# Designing a minibinder for a Roadblock/LAMTOR2 domain protein

The target is a Roadblock/LAMTOR2 domain-containing protein from an Acidobacteriota bacterium.

Target sequence: MSFRDVLEGIRERVEGTLAVSLLGLDGITVDSINPGRVPLDVMGAEFSGFLKSIRLSNTELNTGEVQQFSLVTERYIAFVSAVTTEYYVLLVTTSNGNYGRARFELARAKQVLRDELS

Starting binder: MKIKYIDVIYNPLNDLKSQLIEYTVDGKEYYGKAPKEQVKNEDGSDLVIFDYNLNTFVTVDRSDIIEKEYDEEEEVVHLTLDSVEVN

Computed backbone of the complex, before any changes:
Amino acid sequence: MSFRDVLEGIRERVEGTLAVSLLGLDGITVDSINPGRVPLDVMGAEFSGFLKSIRLSNTELNTGEVQQFSLVTERYIAFVSAVTTEYYVLLVTTSNGNYGRARFELARAKQVLRDELS
Amino acid sequence: MKIKYIDVIYNPLNDLKSQLIEYTVDGKEYYGKAPKEQVKNEDGSDLVIFDYNLNTFVTVDRSDIIEKEYDEEEEVVHLTLDSVEVN
């Protein structure tokens, strides 16, 4: 199963998807689907920084490994799922997005992507 | 960008030992995960599921499981539940 097939599966199963992308922690996009034309390059740089900061804080506070985080705005919800230490998935939905379904589908995709990226 | 809030899911369960679960109660669908050993265990102990929408744990009495089916293609356990308790 290709990276594109996994990303397309997320888009199909999560209503309201504006974009879904597999990124390296350096913010470089591996593959993406961006029908909503969100600024993925800018988001990639920003969310890579957020993930790094959360991981550093977790280490200092001994809170465990971060798996996902989400950022909610008036316009959209951004869901981030760590896949490996070097890669993550960014899913952007409309503000009406189903949090549970989005997080679940990211967790499902992580299992497949982790095998492909190792 | 005006942020309303940020929500973080820390590693509440070991990813390598977790089973993805879709469960239905009162005709509504919910999404979570639980330890694979606990999902397979049928000896009466409660099943504790991390719910992705609530971002917290829920508890299932085994006697409240109406139907359990493993979807091999998606690698998901589907549960139909009589009730569930939010922790």
């Amino acid at each position: 199963m290709s990276f594109r097939d996994v990303l397309e599966g997320i888009r199909e199963r999560v209503e309201g998807t504006l974009a879904v992308s597999l990124l390296g922690l350096d913010g470089i996009t591996v593959d993406s689907i961006n029908p909503g034309r969100v600024p993925l390059d800018v988001m990639g740089a920003e969310f890579s920084g957020f993930l790094k900061s959360i991981r550093l804080s977790n280490t200092e506070l001994n809170t465990g490994e971060v798996q996902q985080f989400s950022l909610v705005t008036e316009r959209y919800i951004a869901f981030v799922s760590a896949v490996t230490t070097e890669y993550y998935v960014l899913l952007v939905t409309t503000s009406n997005g189903n949090y549970g379904r989005a997080r679940f589908e990211l967790a499902r995709a992580k299992q497949v992507l982790r095998d492909e990226l190792s | 960008m005006k942020i309303k809030y940020i929500d973080v899911i820390y590693n509440p369960l070991n990813d390598l030992k977790s089973q993805l679960i879709e469960y239905t109660v009162d005709g509504k669908e919910y999404y979570g995960k639980a330890p694979k050993e606990q999902v397979k265990n049928e000896d009466g102990s409660d099943l504790v599921i991390f719910d992705y929408n609530l971002n917290t744990f829920v508890t299932v009495d085994r006697s409240d499981i109406i139907e359990k089916e493993y979807d091999e293609e998606e690698e998901v356990v589907h549960l139909t539940l009589d009730s569930v308790e939010v922790n």

All structures and binding outcomes here are computed predictions, not measurements.

## Round 1: K2->S and L20->I

Binder K2 forms a salt bridge with target E74, while binder L20, on strand 2, rests against the target's helical F104, A107 and R108. Predicted binding trails that of the starting sequence, which remains the working design. No reliable pose emerges. Losing the charge or branching the side chain closer to the backbone could each be responsible.

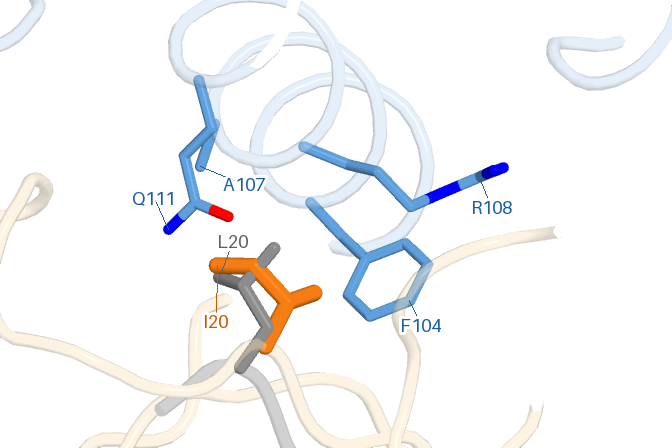
L20->I beside target F104, A107 and R108, with the old side chain gray, the new one orange and target residues blue. Throughout, dashed lines are the polar contacts of just the one model drawn; the text counts only contacts that most of the models share.

## Round 2: D15->V and Y52->S

Binder D15 pairs with target K110. Binder Y52 reaches from a loop to target G100, R103, F104 and A107, and also makes a backbone hydrogen bond to R103. The predicted result is a large loss, with no dependable pose. Serine probably cannot fill the ring's space, though the missing charge may also matter.

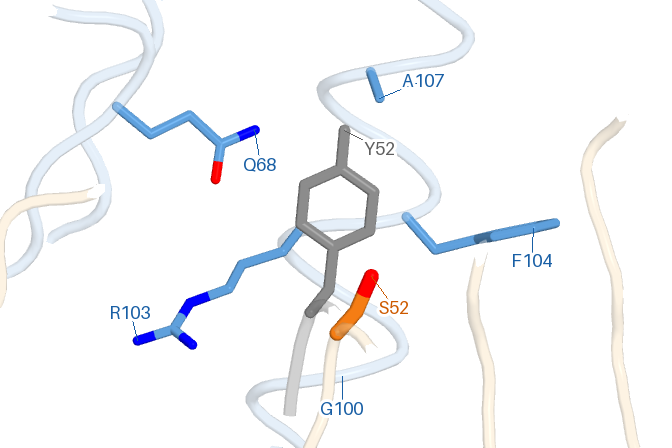
Y52->S near target G100, R103, F104 and A107.

## Round 3: Y10->H

The binder's loop residue Y10 lies against target N58, T63 and V66. Predicted binding holds steady, and the mutation is not kept. Histidine hydrogen-bonds to target N58 and makes a backbone hydrogen bond to Q67, so polar contacts seem able to replace the tyrosine's packing.

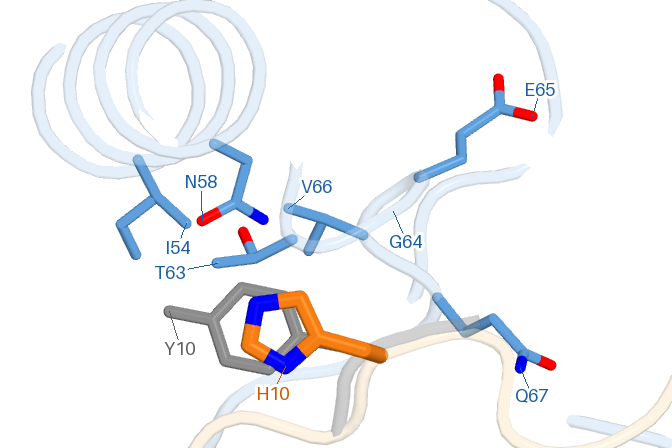
Y10->H among target N58, T63, V66 and Q67.

## Round 4: G32->E

G32, on binder strand 3, only grazes target F104. With glutamate here, the binder is expected to bind far worse, and it cannot be placed confidently. The contacts do not explain this; perhaps the binder's own fold needs glycine's small size or flexibility.

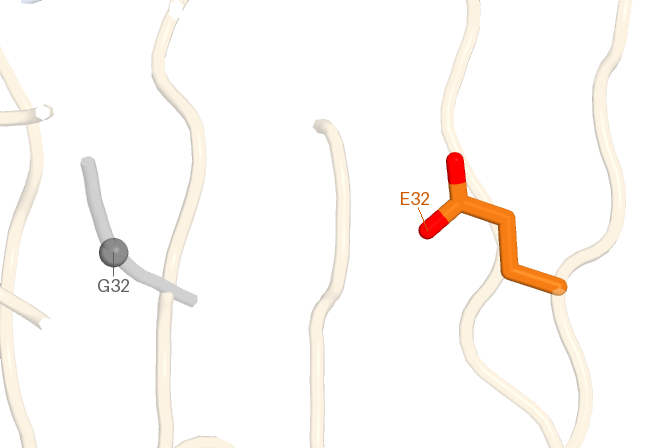
G32->E overlaid on the earlier pose, with no target residue near enough to draw.

## Round 5: I3->F and I9->K

Binder I3 touches target L71. I9, on binder strand 1, makes backbone hydrogen bonds with target Q67 and Q68 and leans on Q68 and R103. The modelled grip is about the same, and neither mutation stays.

F3 extends to target F47 and F50 as well as L71. K9 trades the old contacts for packing on target Y99, and binder D7 loses its salt bridge to target R103. Gains and losses may cancel.

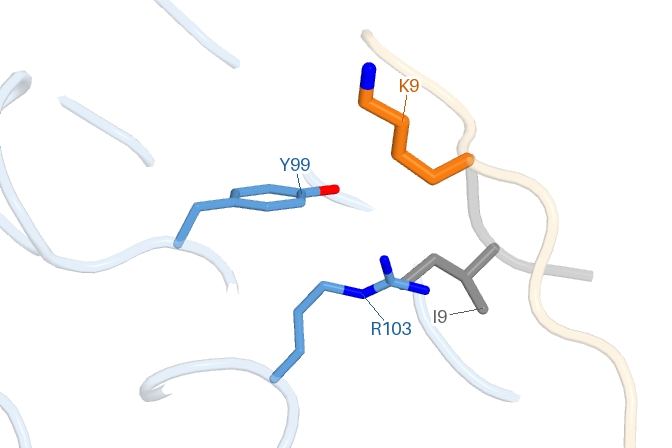
I9->K near target Y99 and R103, with the old binder overlaid on the new pose.

## Round 6: N11->W and D15->M

Binder N11 sits against target E65 and Q67, hydrogen-bonding to the backbone of E65 and to Q67. Binder D15 pairs with target K110. These mutations weaken predicted affinity and leave the pose uncertain. Both put hydrophobic groups against polar partners, a likely mismatch.

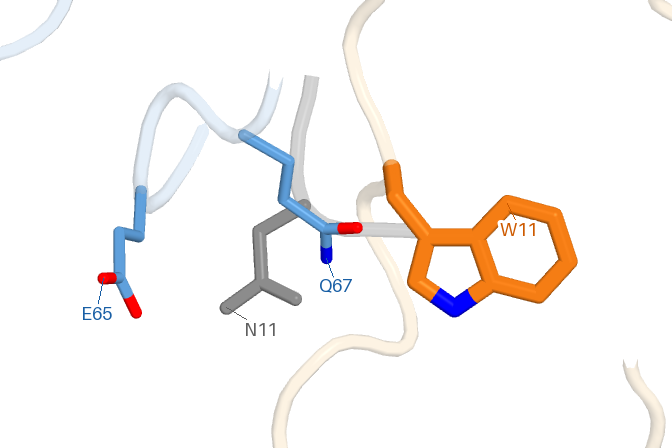
N11->W beside target E65 and Q67.

## Round 7: V8->P and N11->I

V8, on binder strand 1, nestles against target I54 and F69, while binder N11 engages target E65 and Q67. Computed binding falls below that of the working design, without a trustworthy pose. Proline lacks a backbone NH and may distort the strand, and isoleucine cannot supply asparagine's side-chain hydrogen bonds. Either could account for the loss.

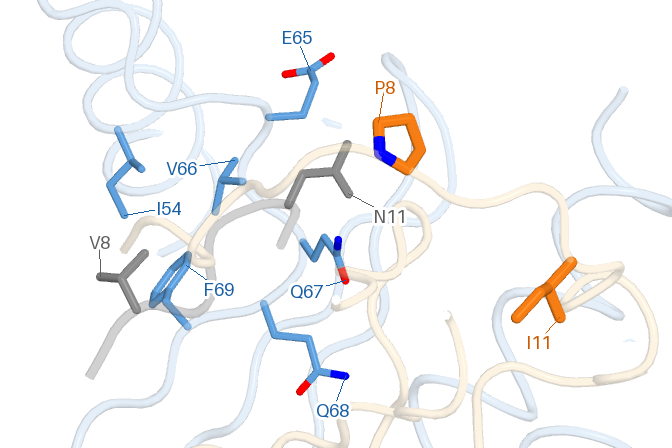
V8->P and N11->I overlaid on the earlier pose, near target I54, E65, Q67 and F69.

## Round 8: E74->N

The binder's E74 lies against target R108 and forms a salt bridge with it. The prediction is parity with the working design, so glutamate stays. Asparagine still touches R108 and hydrogen-bonds to it, suggesting that a neutral polar partner serves about as well.

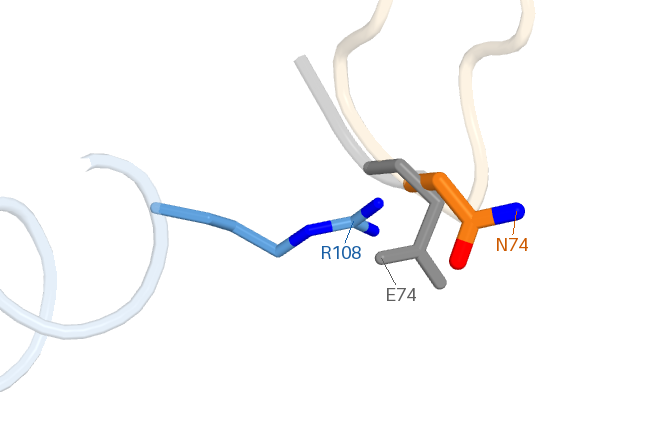
Binder E74->N beside target R108.

## Round 9: M1->K

Binder M1 rests on target T73 and Y76. Predicted binding is essentially unchanged, and methionine is retained. Lysine gives up T73, keeps and hydrogen-bonds to Y76, and forms a salt bridge with target E46. A charge pair at a chain end may be too mobile to add much.

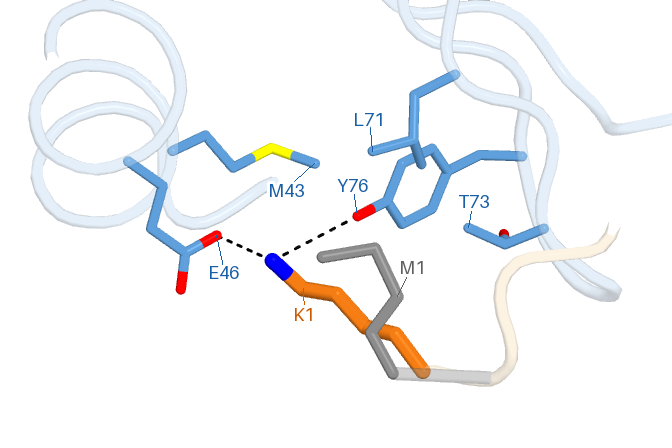
M1->K near target E46, T73 and Y76.

## Round 10: K4->L and L16->Y

K4, on binder strand 1, pairs backbone to backbone with target V72 and touches T73 and E74. The binder's loop residue L16 just brushes target R114. The variant plausibly binds about the same in the model and is set aside. L4 preserves those contacts and adds packing on V72, while Y16 still scarcely reaches R114. Backbone pairing probably matters more at position 4 than charge does.

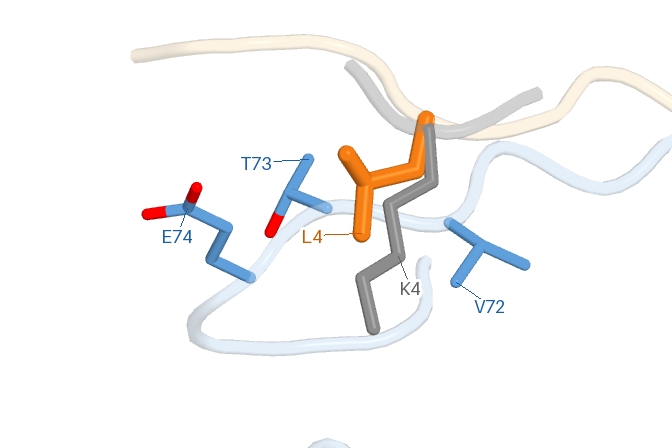
K4->L beside target V72, T73 and E74.

## Round 11: Y5->R, I6->L and L20->I

Binder Y5 pairs with the backbone of target V72, packs against it and hydrogen-bonds to Y99. Binder I6 touches target L71, and L20 covers target F104, A107 and R108. The predicted grip is worse.

R5 keeps V72 and rests on Y99, but brings its positive charge close to target R103. L6 adds target F69, while I20 retains only F104. That particular charge placement and the reduced coverage at position 20 are both plausible costs.

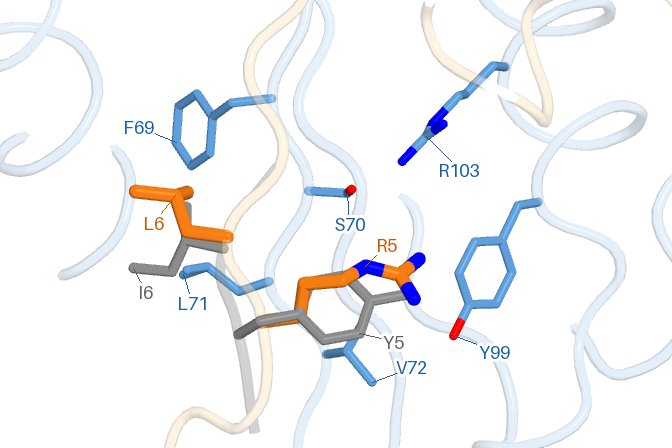
Y5->R and I6->L near target F69, L71, V72, Y99 and R103.

## Round 12: K2->R

Binder K2 makes its salt bridge with target E74. Arginine leaves predicted affinity as it is and is not adopted. It only skims target V72, T73 and E74, so the bridge appears dispensable. That shifts suspicion in round 1 toward L20->I.

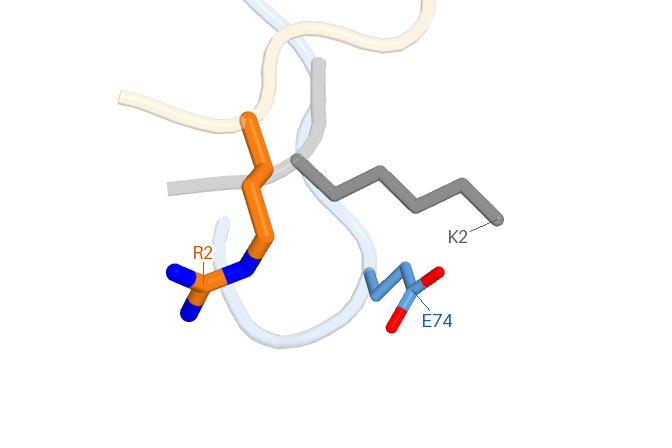
K2->R near target E74.

## Round 13: Y10->N and K17->E

Binder Y10 packs against target N58, T63 and V66, whereas K17 has no lasting target contact. Predicted binding surpasses that of the working design, and both mutations are carried forward.

N10 hydrogen-bonds to the backbone of target T63. E17 makes no stable contact, but binder L16 settles against target K110 and Q111, and binder D15 gains a backbone hydrogen bond to Q111. The charge reversal may suit this positively charged helix, though neither mutation can be credited alone.

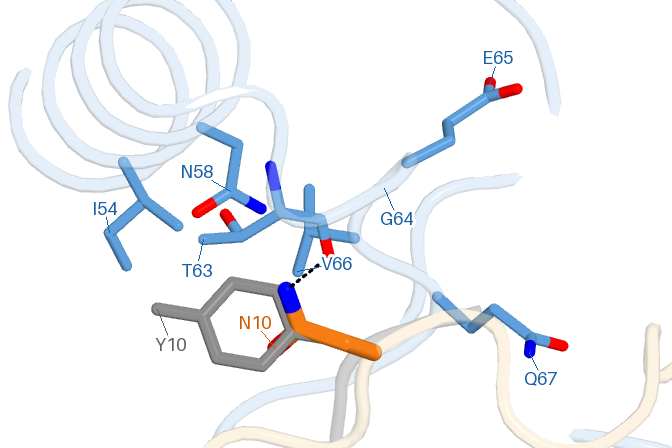
Y10->N among target N58, T63 and V66.

## Round 14: I21->D and Y52->D

I21, on binder strand 2, has only marginal contact with target F104. Binder Y52 covers target G100, R103 and F104. The computed result is a large loss, with no convincing pose. As in round 2, removing the ring accompanies a steep drop, but a charge at position 21 could also unsettle the binder's fold.

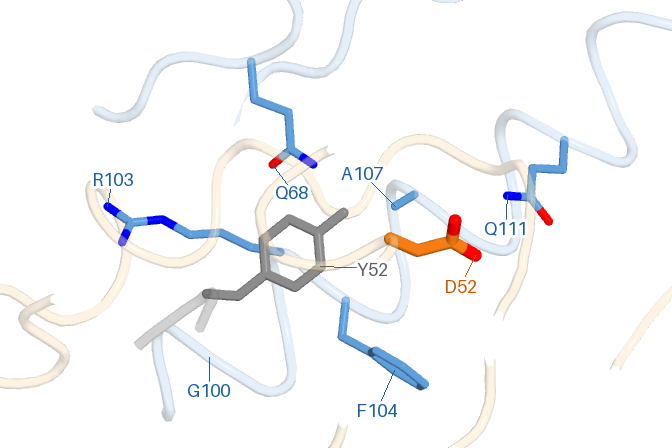
Y52->D overlaid on the earlier pose, near target G100, R103 and F104.

## Round 15: Y5->K, S18->P and D46->Y

Binder Y5 engages target V72 and Y99, S18 makes a backbone hydrogen bond to target Q111, and D46 has no regular target partner. Predicted binding improves, and all three mutations join the working design.

K5 keeps V72 and loses Y99, without the close approach to target R103 seen for arginine. P18 hardly touches Q111, and Y46 makes no steady contact. Elsewhere, binder N11 regains its hold on target Q67 and binder E17 forms a salt bridge with target R114, while a few other contacts lapse. Proline may help by reshaping its loop, but its effect is not isolated.

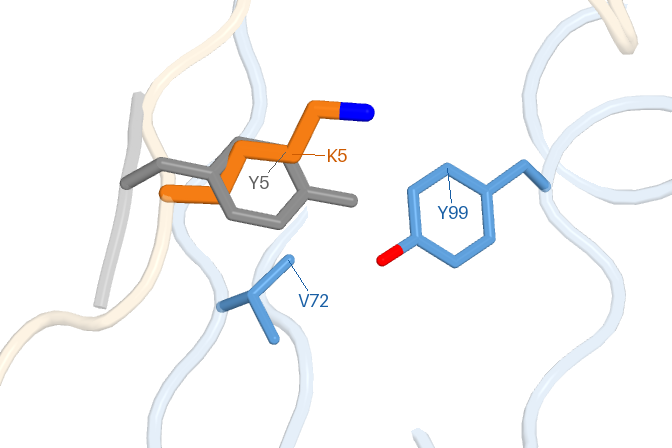
Y5->K near target V72 and Y99.

## Round 16: N11->D

Binder N11 rests against target Q67 and hydrogen-bonds to it. With aspartate, the binder is expected to bind far worse. D11 barely reaches Q67, binder K33 loses its own hydrogen bond to Q67, and binder V8 leaves target I54. Aspartate is nearly the same shape as asparagine, so the likely causes are the missing hydrogen-bond donor and a negative charge near target E65.

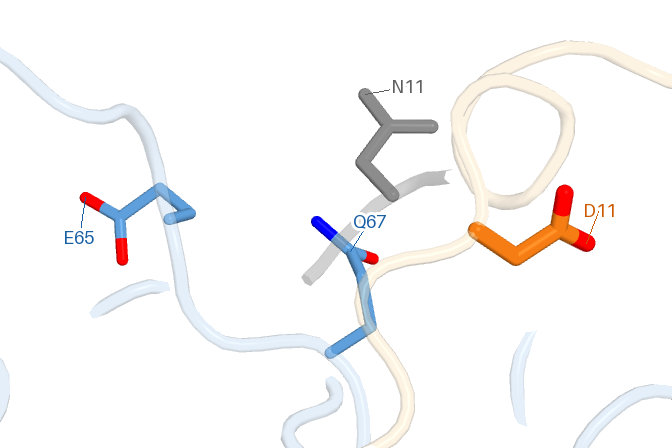
N11->D near target E65 and Q67.

## Round 17: L16->E

Binder L16 now makes only glancing contact with target Q67 and R114. With glutamate the modelled grip is better, and this becomes the working design. E16 forms salt bridges with target K110 and R114, plus a backbone hydrogen bond to R114. These apparently outweigh its proximity to the negatively charged target E65. Tyrosine, tried here earlier, offered no such charge pairing.

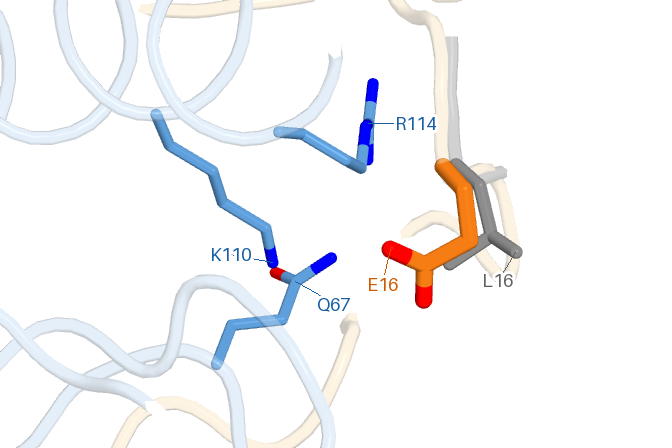
L16->E near target Q67, K110 and R114.

## Round 18: I3->V, K4->R and L20->F

Binder I3 touches target L71, K4 runs along target V72, T73 and E74, and L20 sits on target F104, A107 and R108. Together the mutations weaken predicted affinity.

V3 keeps L71, R4 keeps the backbone pairing but stops packing on V72, and F20 extends to target Q111. However, the salt bridges from binder D7 to target R103 and from binder E16 to target K110 disappear. The bulkier ring may shift the fit enough to break them, though the other mutations could contribute.

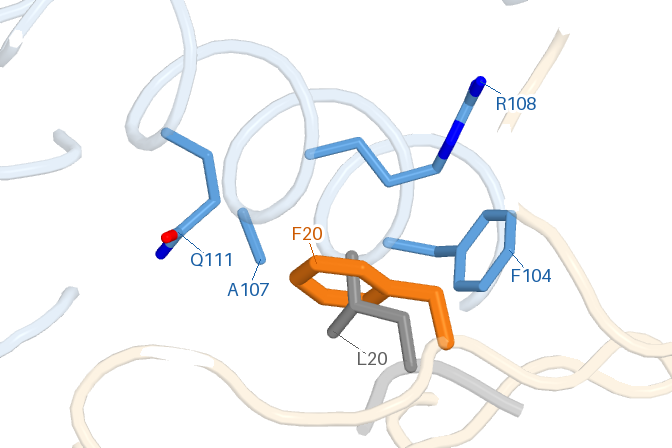
L20->F beside target F104, A107, R108 and Q111.

## Round 19: N10->E, N11->A and E22->F

In the working design, binder N10 hydrogen-bonds to target N58 and N11 to target Q67, while E22 grazes target F104. Predicted binding falls far behind. F22 packs against F104, but E10 and A11 lose steady contact and the pose shifts, undoing the backbone pairing of binder K4 with target V72. The asparagines probably help hold strand 1 in place.

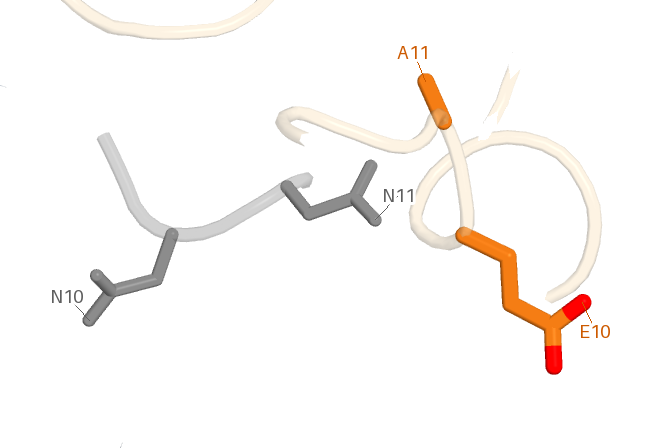
N10->E and N11->A, with the old binder overlaid on the new pose and no target residue near enough to draw.

## The resulting design

The best design comes from round 17 and carries Y5->K, Y10->N, L16->E, K17->E, S18->P and D46->Y. It is predicted to bind far better than the starting binder, with a confidently modelled interface.

Final binder: MKIKKIDVINNPLNDEEPQLIEYTVDGKEYYGKAPKEQVKNEDGSYLVIFDYNLNTFVTVDRSDIIEKEYDEEEEVVHLTLDSVEVN

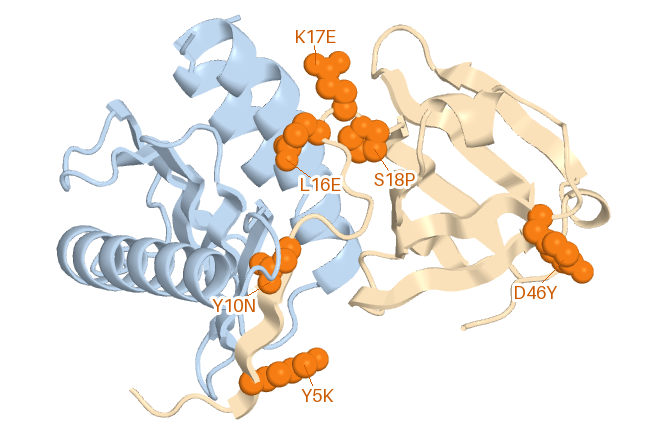
The whole final complex, with the target pale blue, the binder pale orange and the side chains that differ from the start as orange spheres.

## What this target wants from a binder

The predictions favor a binder strand that pairs backbone to backbone along target Q67 to V72. Hydrophobic side chains at binder positions 3, 6 and 8 meet target L71, I54 and F69, and binder D7 pairs with target R103. Just beyond the strand, position 10 accepts a small neutral polar residue. Position 11 appears to need asparagine facing target Q67, since every variant replacing it fares worse.

On the target helix around F104, the models favor leucine at binder position 20 and a large aromatic ring at 52, although neither position is changed alone. Binder Y31 and V76 also cover this patch but are untested. Further along, glutamate at binder position 16 suits target K110 and R114, and is the only predicted gain traceable to a single mutation. Binder positions 1, 2 and 74 tolerate the individual substitutions tried.

The predictions argue against a negative charge at binder position 11 and glutamate in place of G32. More tentatively, they disfavor proline within the pairing strand, a positive charge crowding target R103, and shrinking binder Y52.